The target was a bacterial acyl carrier protein, a small protein of the kind that holds growing acyl chains during biosynthesis. Its binding site combined the N-terminus, a nearby loop and helical surfaces toward the C-terminus.

Target sequence: MSDVWERLKTVMMEEFLEPDDLMIVTETTKLAEISNWDSMAAVNLQILIHETFCVELPLDLLRDEATFSDLIGFISFPETIADAMRKVNIRN

The binder was a nanobody, with three variable loops (CDR1 to CDR3) on a framework, numbered here sequentially along the chain.

Starting sequence: QVQLQESGGGLVQAGGSLRLSCAASGNVSSIMRFGWYRQAPGKEREFVAGIVGGRTFYADSVKGRFTISRDNAKNTVYLQMNSLKPEDTAVYYCAARLGYDNDAYWGQGTQVTVSS

Computed backbone of the complex, before any changes:
Amino acid sequence: MSDVWERLKTVMMEEFLEPDDLMIVTETTKLAEISNWDSMAAVNLQILIHETFCVELPLDLLRDEATFSDLIGFISFPETIADAMRKVNIRN
Amino acid sequence: QVQLQESGGGLVQAGGSLRLSCAASGNVSSIMRFGWYRQAPGKEREFVAGIVGGRTFYADSVKGRFTISRDNAKNTVYLQMNSLKPEDTAVYYCAARLGYDNDAYWGQGTQVTVSS
Repeated sequence: MSDVWERLKTVMMEEFLEPDDLMIVTETTKLAEISNWDSMAAVNLQILIHETFCVELPLDLLRDEATFSDLIGFISFPETIADAMRKVNIRN
Repeated sequence: QVQLQESGGGLVQAGGSLRLSCAASGNVSSIMRFGWYRQAPGKEREFVAGIVGGRTFYADSVKGRFTISRDNAKNTVYLQMNSLKPEDTAVYYCAARLGYDNDAYWGQGTQVTVSS
């Protein structure tokens, strides 16, 4: 019944995505493939995720190459966020 | 409320296999997400594998060796562990989350020991 991906799609359809994106967005879609994706879209998506799922997803993980499958994982198992951030911080 | 009971742990030689089970009881129809976690002595508890909506997620250290699955009819989630390494030695915990909340119900843990 309650599916993280379906919930994320629903709130994005209402608050975030253009009609053309709704027809083609899948779990493997990269964020950069969304219409008008930019740094403000990343902030807006971060806010939407926090309001919907109570998950603070750092903007460093909302990169062009991230897929919705990646986001589902972070939303579903938020403790993985710290692991992913350690890899980002090590490279910097 | 939800109660979780892990089983299937034990002692196994490196290269071997074990299958862990996590049986859920109580308000099981509300469980949206299951996860397996592990904690080795002196280390933080770490994510191993998770399942949500038929989707599976794995820590890099176990990808390709471990498989999580769910049997909704039995309200049970499994962790098939293959090609076990001494580094996999830990207490393995099952967790369940209801809905979109991040509060989790935890099992008591089951010990997995992999000898070299």

All structures and binding effects were computed rather than measured, and could be mistaken. Each trial modified the best design so far, called the incumbent. Replacements always refer to the binder.

## Trial 1: positions 32 and 34

With Met32Tyr + Phe34Tyr, predicted binding came out weaker than for the incumbent. In CDR1, Met32 had rested against the target's Ser2, while Phe34 only grazed its Phe77. The variant could not be placed reliably, so its contacts offered no explanation.

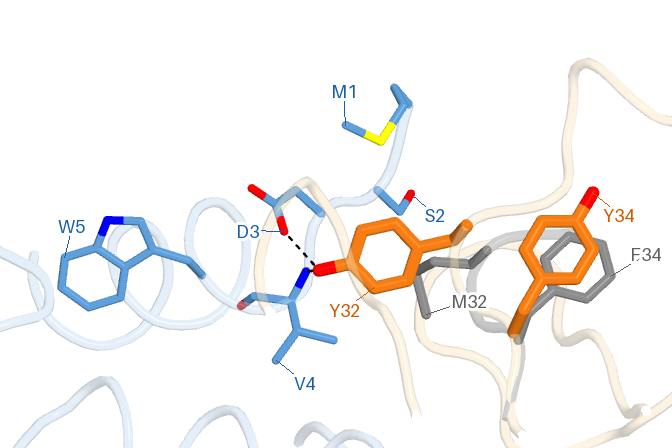
Met32Tyr + Phe34Tyr near target Met1 to Trp5, with old side chains gray, new ones orange and target residues blue. In every panel, a dashed line is a polar contact in that particular model; only those that persist from model to model count as bonds in the text.

## Trial 2: positions 33 and 100

The Arg33Lys + Tyr100Ile variant's affinity was estimated to be lower than the incumbent's. Arg33, in CDR1, had hydrogen-bonded to the backbone of target Ile75 and Ser76 and lain against Phe77. Tyr100, in CDR3, had met target Arg7 and Phe53. No dependable pose emerged, but lysine, though still positive, may have been a poor substitute for arginine's flat array of hydrogen-bond donors.

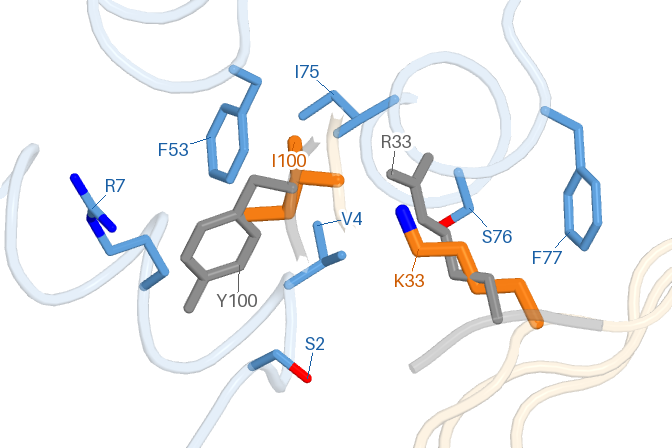
Arg33Lys + Tyr100Ile with target Arg7, Phe53, Ile75, Ser76 and Phe77.

## Trial 3: positions 97 and 100

For predicted binding, Arg97Met + Tyr100Phe was inconsequential, and the incumbent stayed. In CDR3, Met97 exchanged a salt bridge to target Glu79 for contact with Phe77, which the binder's Arg33 ceased to touch. Phe100 kept target Arg7 and Phe53 and added Ser2 and Val4. Either the salt bridge and tyrosine hydroxyl mattered little, or the new packing offset their loss.

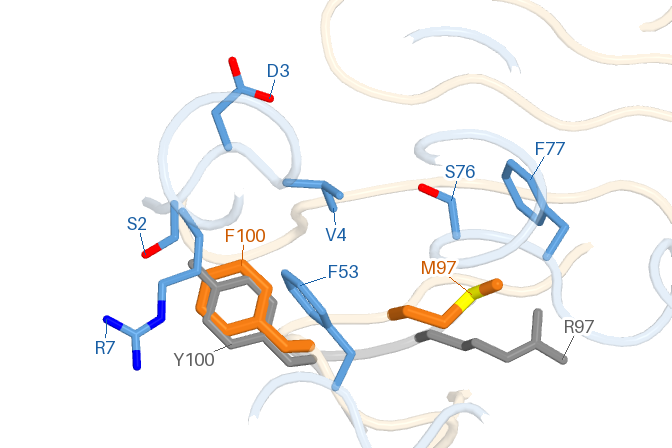
Arg97Met + Tyr100Phe with target Ser2, Val4, Arg7, Phe53 and Phe77.

## Trial 4: positions 33 and 52

The computed outcome of Arg33Tyr + Val52Gln was a destabilized complex, with no trustworthy pose. Tyrosine removed the charged group that had bonded to the target backbone. Glutamine put a longer, polar side chain where Val52, in CDR2, had nestled against target Val4 and Ser76. Either could have been responsible.

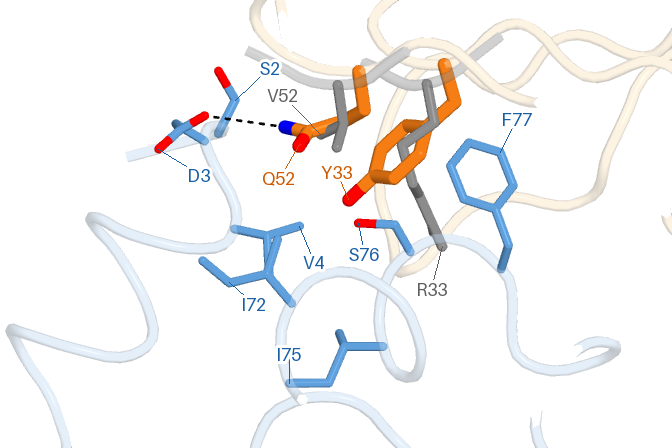
Arg33Tyr + Val52Gln with target Val4, Ile75, Ser76 and Phe77.

## Trial 5: positions 51 and 52

Following Ile51Thr + Val52Ile, the modeled complex was much less stable, and its geometry was uncertain. Ile51 had only brushed target Phe77, but this CDR2 position usually faces the nanobody core, where threonine might weaken the loop's support. Alternatively, the space beside target Val4 and Ser76 may have been too tight for anything larger than valine.

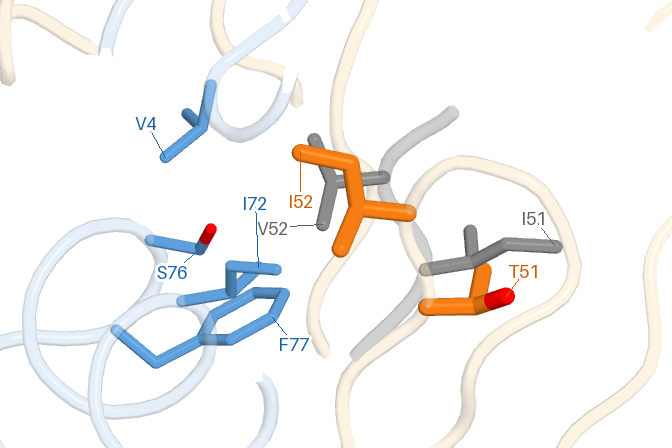
Ile51Thr + Val52Ile with target Val4, Ile72, Ser76 and Phe77.

## Trial 6: positions 35 and 55

Modeling suggested that, upon Gly35Leu + Arg55Tyr, the binder lost much of its affinity. Arg55, in CDR2, had formed salt bridges with target Asp3 and Glu27 and leaned on Trp5 and Ile72. Gly35, in CDR1, had lain at the edge of target Phe77. Without a credible pose, lost charge pairing could not be distinguished from crowding by leucine.

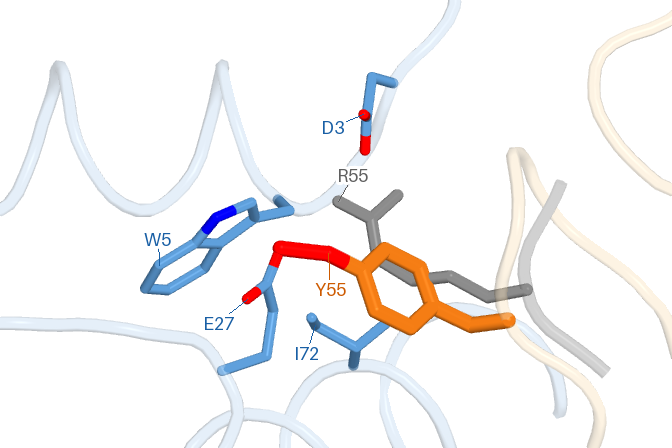
Arg55Tyr with target Asp3, Trp5, Glu27 and Ile72.

## Trial 7: positions 33 and 97

With Arg33Asp + Arg97Phe, predicted binding came out far weaker than for the incumbent. No reliable arrangement was found. Phenylalanine could not form a salt bridge with target Glu79. Aspartate, short and negative, could not donate hydrogen bonds to the backbone of target Ile75 and Ser76, and might have been repelled by their carbonyl oxygens.

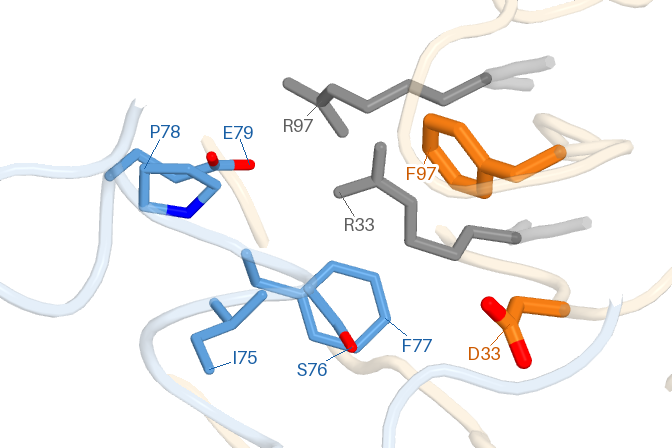
Arg33Asp + Arg97Phe with target Ile75, Ser76, Phe77 and Glu79.

## Trial 8: positions 57 and 97

The Phe57Tyr + Arg97Phe variant's affinity was estimated to be higher than the incumbent's, and both replacements were carried forward. In CDR2, Tyr57 kept the ring's contacts with target Ile72, Gly73 and Phe77, while gaining hydrogen bonds to the side chain and backbone of Ser69. Phe97 gave up the Glu79 salt bridge and only skimmed Phe77.

Elsewhere, the binder's Tyr100 reached target Val4, Met32 left Ser2, Val52 left Ser76, and Lys63 approached the similarly charged Lys87. The new hydroxyl was a plausible source of the gain, though it was not tested alone. Acceptance of Phe97 also pointed to Asp33 as the likelier problem in trial 7.

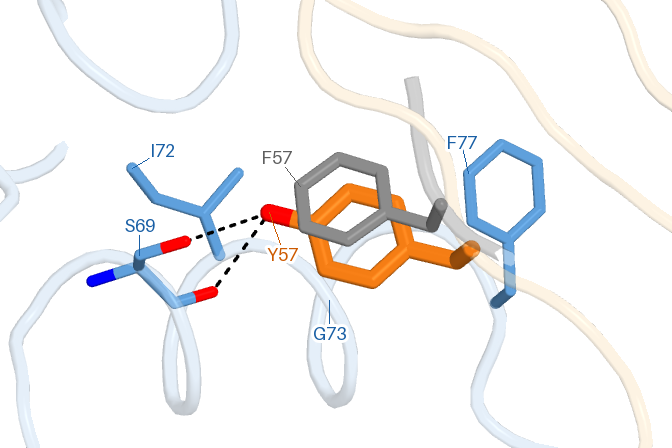
Phe57Tyr with target Ser69, Ile72, Gly73 and Phe77.

## Trial 9: positions 33 and 97

For predicted binding, Arg33Leu + Phe97Ile was very harmful, and the variant had no well-defined pose. Phe97 had had little contact to lose, whereas Arg33 had bonded to the backbone of target Ser76 and lain against Phe77. Leucine's side chain cannot hydrogen-bond, which made position 33 the stronger suspect.

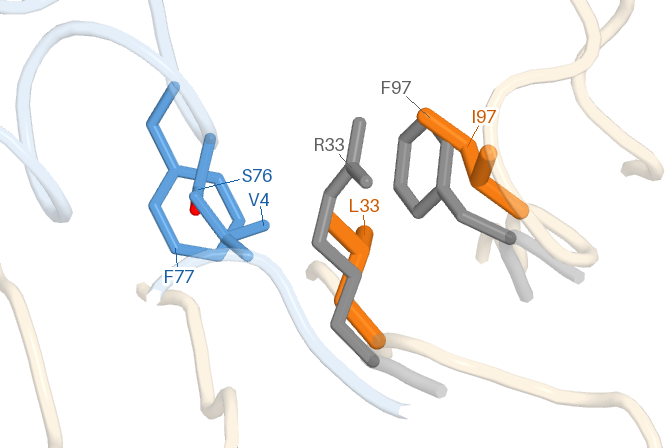
Arg33Leu + Phe97Ile with target Val4, Ser76 and Phe77.

## Trial 10: positions 55 and 100

The computed outcome of Arg55Phe + Tyr100Ser was an essentially unchanged stability, so neither replacement was kept. Phe55 still lay against target Glu27 and Ser69, without arginine's salt bridge to the former or hydrogen bond to the latter. Ser100 retained target Phe53 but lost Val4 and Arg7. Neither the charge at 55 nor the ring at 100 appeared essential.

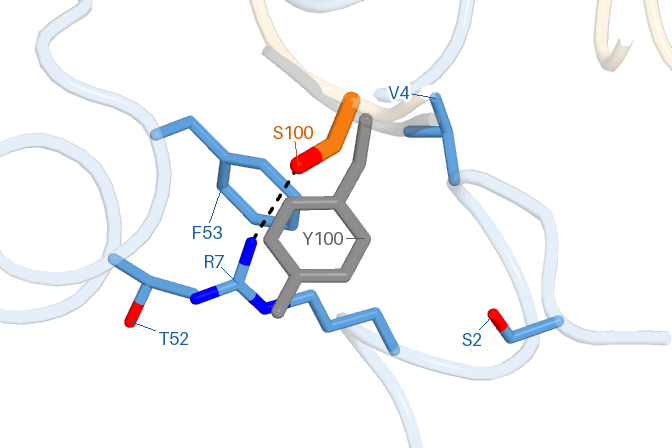
Tyr100Ser with target Val4, Arg7 and Phe53.

## Trial 11: positions 33 and 35

Following Arg33Asp + Gly35Phe, the modeled complex was far less stable and could not be positioned with confidence. Aspartate again removed the donor to the target's Ser76 backbone. Phenylalanine added a large ring where glycine had just reached target Phe77, possibly taking space that the target's own ring needed.

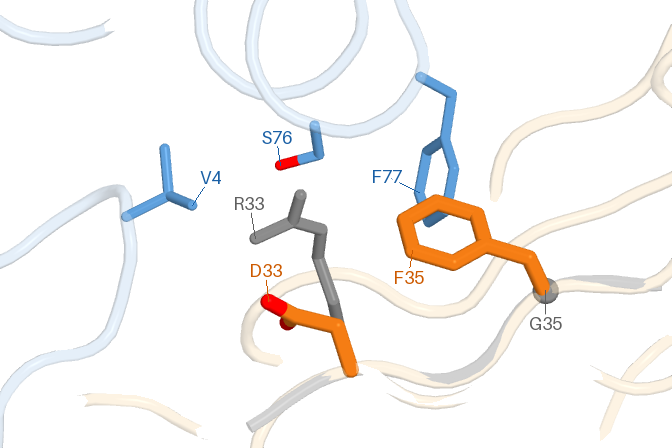
Arg33Asp + Gly35Phe laid onto the earlier design's pose, with target Val4, Ser76 and Phe77.

## Trial 12: positions 50 and 55

Modeling suggested that, upon Gly50Ala + Arg55Tyr, the binder's affinity fell sharply. Again the pose was unresolved. Arg55 had engaged target Glu27 and Ser69, yet an aromatic ring had been tolerated there in trial 10. Suspicion therefore fell on Gly50, in CDR2, which bordered target Phe77 and might have had no room for even a methyl group.

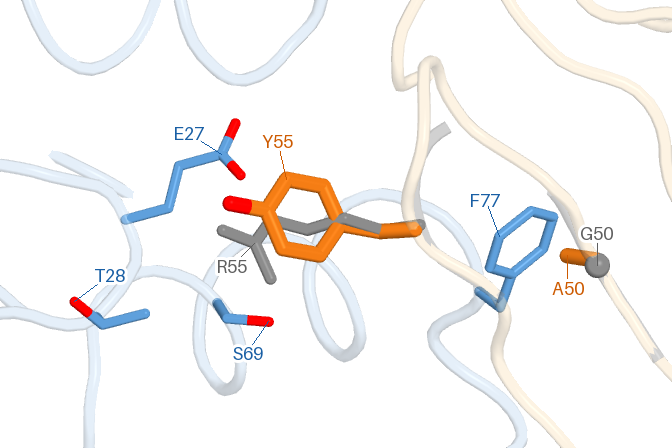
Gly50Ala + Arg55Tyr laid onto the earlier design's pose, with target Glu27, Thr28, Ser69 and Phe77.

## Trial 13: positions 53 and 98

With Gly53Asn + Leu98Glu, predicted binding came out stronger than for the incumbent, and both replacements were adopted. Neither original residue had made a persistent contact. Asn53, in CDR2, now hydrogen-bonded to target Asp3, its amide suiting the carboxylate, while Glu98, in CDR3, lightly touched target Met1. The binder's Arg55 also regained Trp5, and its framework residue Asp60 gained a backbone hydrogen bond to target Asp83. The asparagine offered the most direct explanation, although its effect was not isolated.

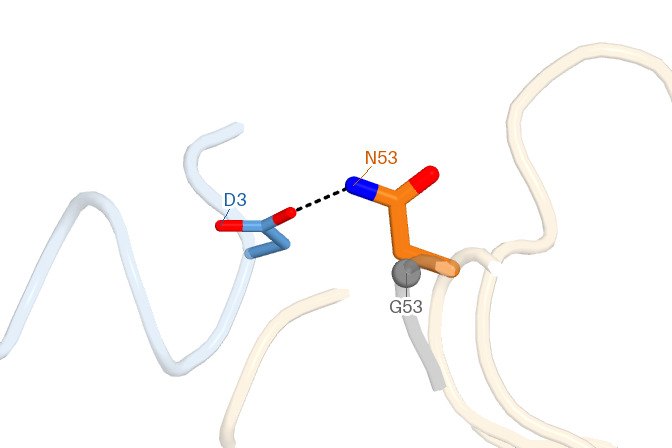
Gly53Asn with target Asp3.

## Trial 14: positions 59 and 100

The Ala59Tyr + Tyr100Met variant's affinity was estimated to be lower than the incumbent's. Tyr59, in CDR2, pressed against target Asp83, which alanine had scarcely reached. Met100 kept target Val4 and Phe53, lost Arg7, and added Ser2 and Asp3. The contacts did not clearly explain the decline. Since Ser100 had also lost Arg7 without evident cost, a bulky ring beside the charged Asp83 was one possible cause.

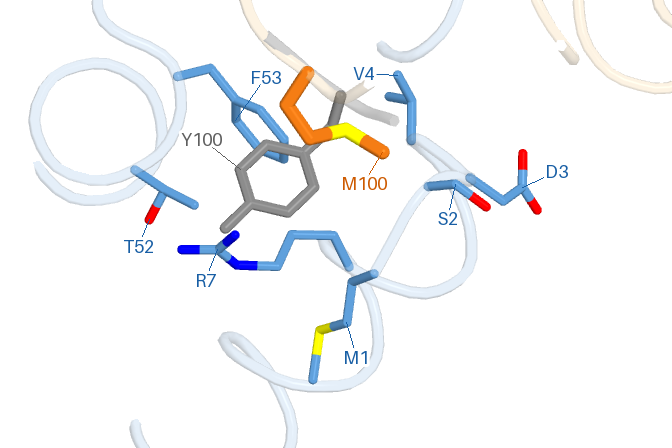
Tyr100Met with target Ser2, Asp3, Val4, Arg7 and Phe53.

## Trial 15: positions 55 and 100

For predicted binding, Arg55Phe + Tyr100Ile made little difference, and the incumbent stood. Phe55 touched only target Glu27, giving up the salt bridge and the contacts with Trp5 and Ile72. Ile100 met target Val4, Arg7 and Phe53, just as tyrosine had. This tolerance of isoleucine suggested that Lys33 had caused the predicted loss in trial 2.

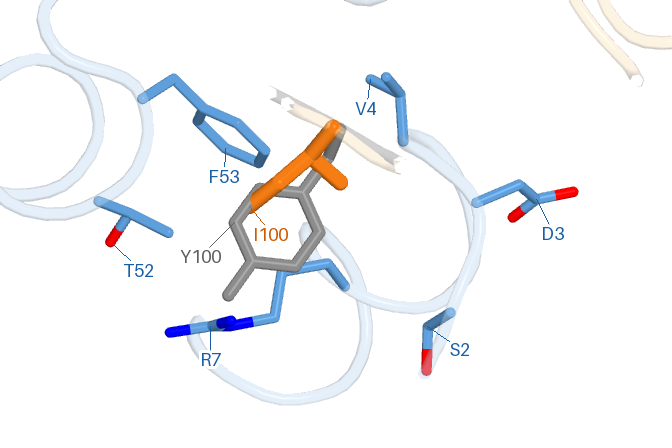
Tyr100Ile with target Val4, Arg7 and Phe53.

## Trial 16: positions 32 and 55

The computed outcome of Met32Ser + Arg55Tyr was a stabilized complex, and the variant became the incumbent. Met32 no longer had a steady partner, and Ser32 just reached target Asp3. Tyr55 lay against target Glu27 and Ser69, sacrificing the salt bridge and the contacts with Trp5 and Ile72. Target Ile72 now met the binder's Val52 instead of Tyr57.

These contacts did not readily explain the gain, though a small polar residue may have suited position 32 better than an idle methionine. Acceptance of Tyr55 strengthened the inference that the glycine replacements had been the problem in trials 6 and 12.

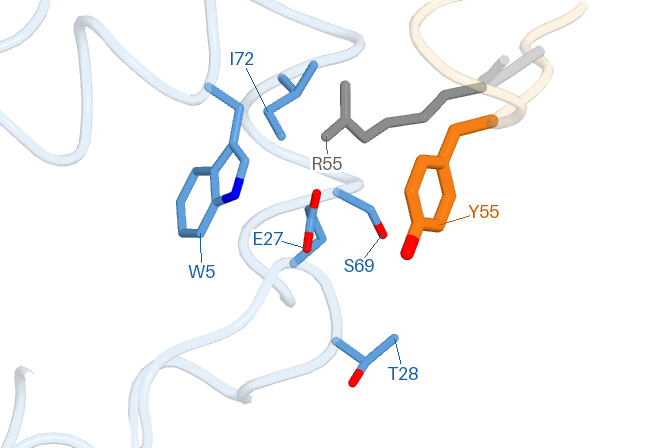
Arg55Tyr with target Trp5, Glu27, Ser69 and Ile72.

## Trial 17: positions 55 and 98

Following Tyr55Arg + Glu98Leu, the modeled complex was less stable, so these reversions were discarded. Arg55 recovered the salt bridge to target Glu27 but lacked tyrosine's contact with Ser69, and the binder's Val52 lost target Ile72. Leu98 grazed target Met1 as glutamate had. Lost packing may have outweighed the restored charge pair, but an effect of position 98 could not be excluded.

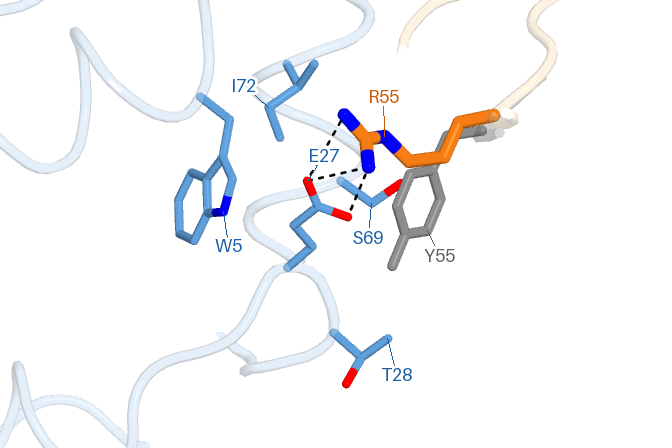
Tyr55Arg with target Trp5, Glu27, Ser69 and Ile72.

## What the predictions favored

The best design came from trial 16 and carried Met32Ser + Gly53Asn + Arg55Tyr + Phe57Tyr + Arg97Phe + Leu98Glu. It was predicted to bind far better than the starting nanobody, with moderate confidence in the modeled interface.

Final sequence: QVQLQESGGGLVQAGGSLRLSCAASGNVSSISRFGWYRQAPGKEREFVAGIVNGYTYYADSVKGRFTISRDNAKNTVYLQMNSLKPEDTAVYYCAAFEGYDNDAYWGQGTQVTVSS

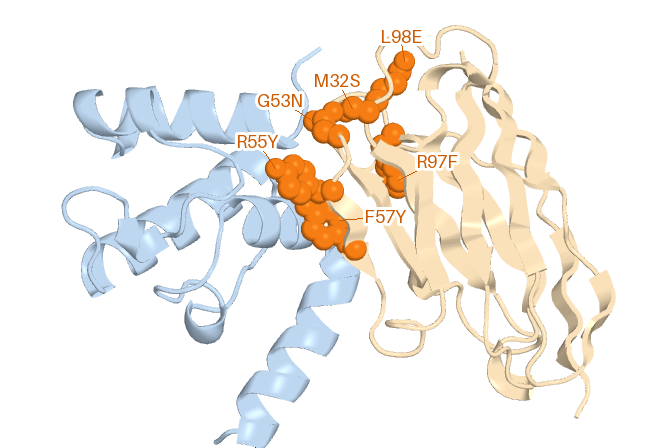
The final complex, with the target pale blue, the binder pale orange and side chains that differ from the start as orange spheres.

The predictions favored a binder that enclosed target Phe77 with Arg33, Val52, Tyr57 and the framework's Phe47, and placed hydrogen-bonding groups around it. These were arginine at 33 for the target's Ser76 backbone, tyrosine at 57 for Ser69 and asparagine at 53 for Asp3. At the margins, the binder's Tyr55 lay against target Glu27 and Ser69, and its Asp60, never varied, paired with target Lys87. Position 32 accepted a small polar residue. Position 100, facing target Val4, Arg7 and Phe53, tolerated aromatic, branched and small side chains, and the salt bridges from positions 55 and 97 appeared dispensable.

Because replacements always came in pairs, the cautions remained inferences. The predictions argued most consistently against replacing Arg33, even with lysine, and against adding side chains at Gly35 or Gly50 beside target Phe77. More tentatively, they disfavored enlarging Val52 or Ala59, making position 51 polar, and placing tyrosines at 32 and 34 together.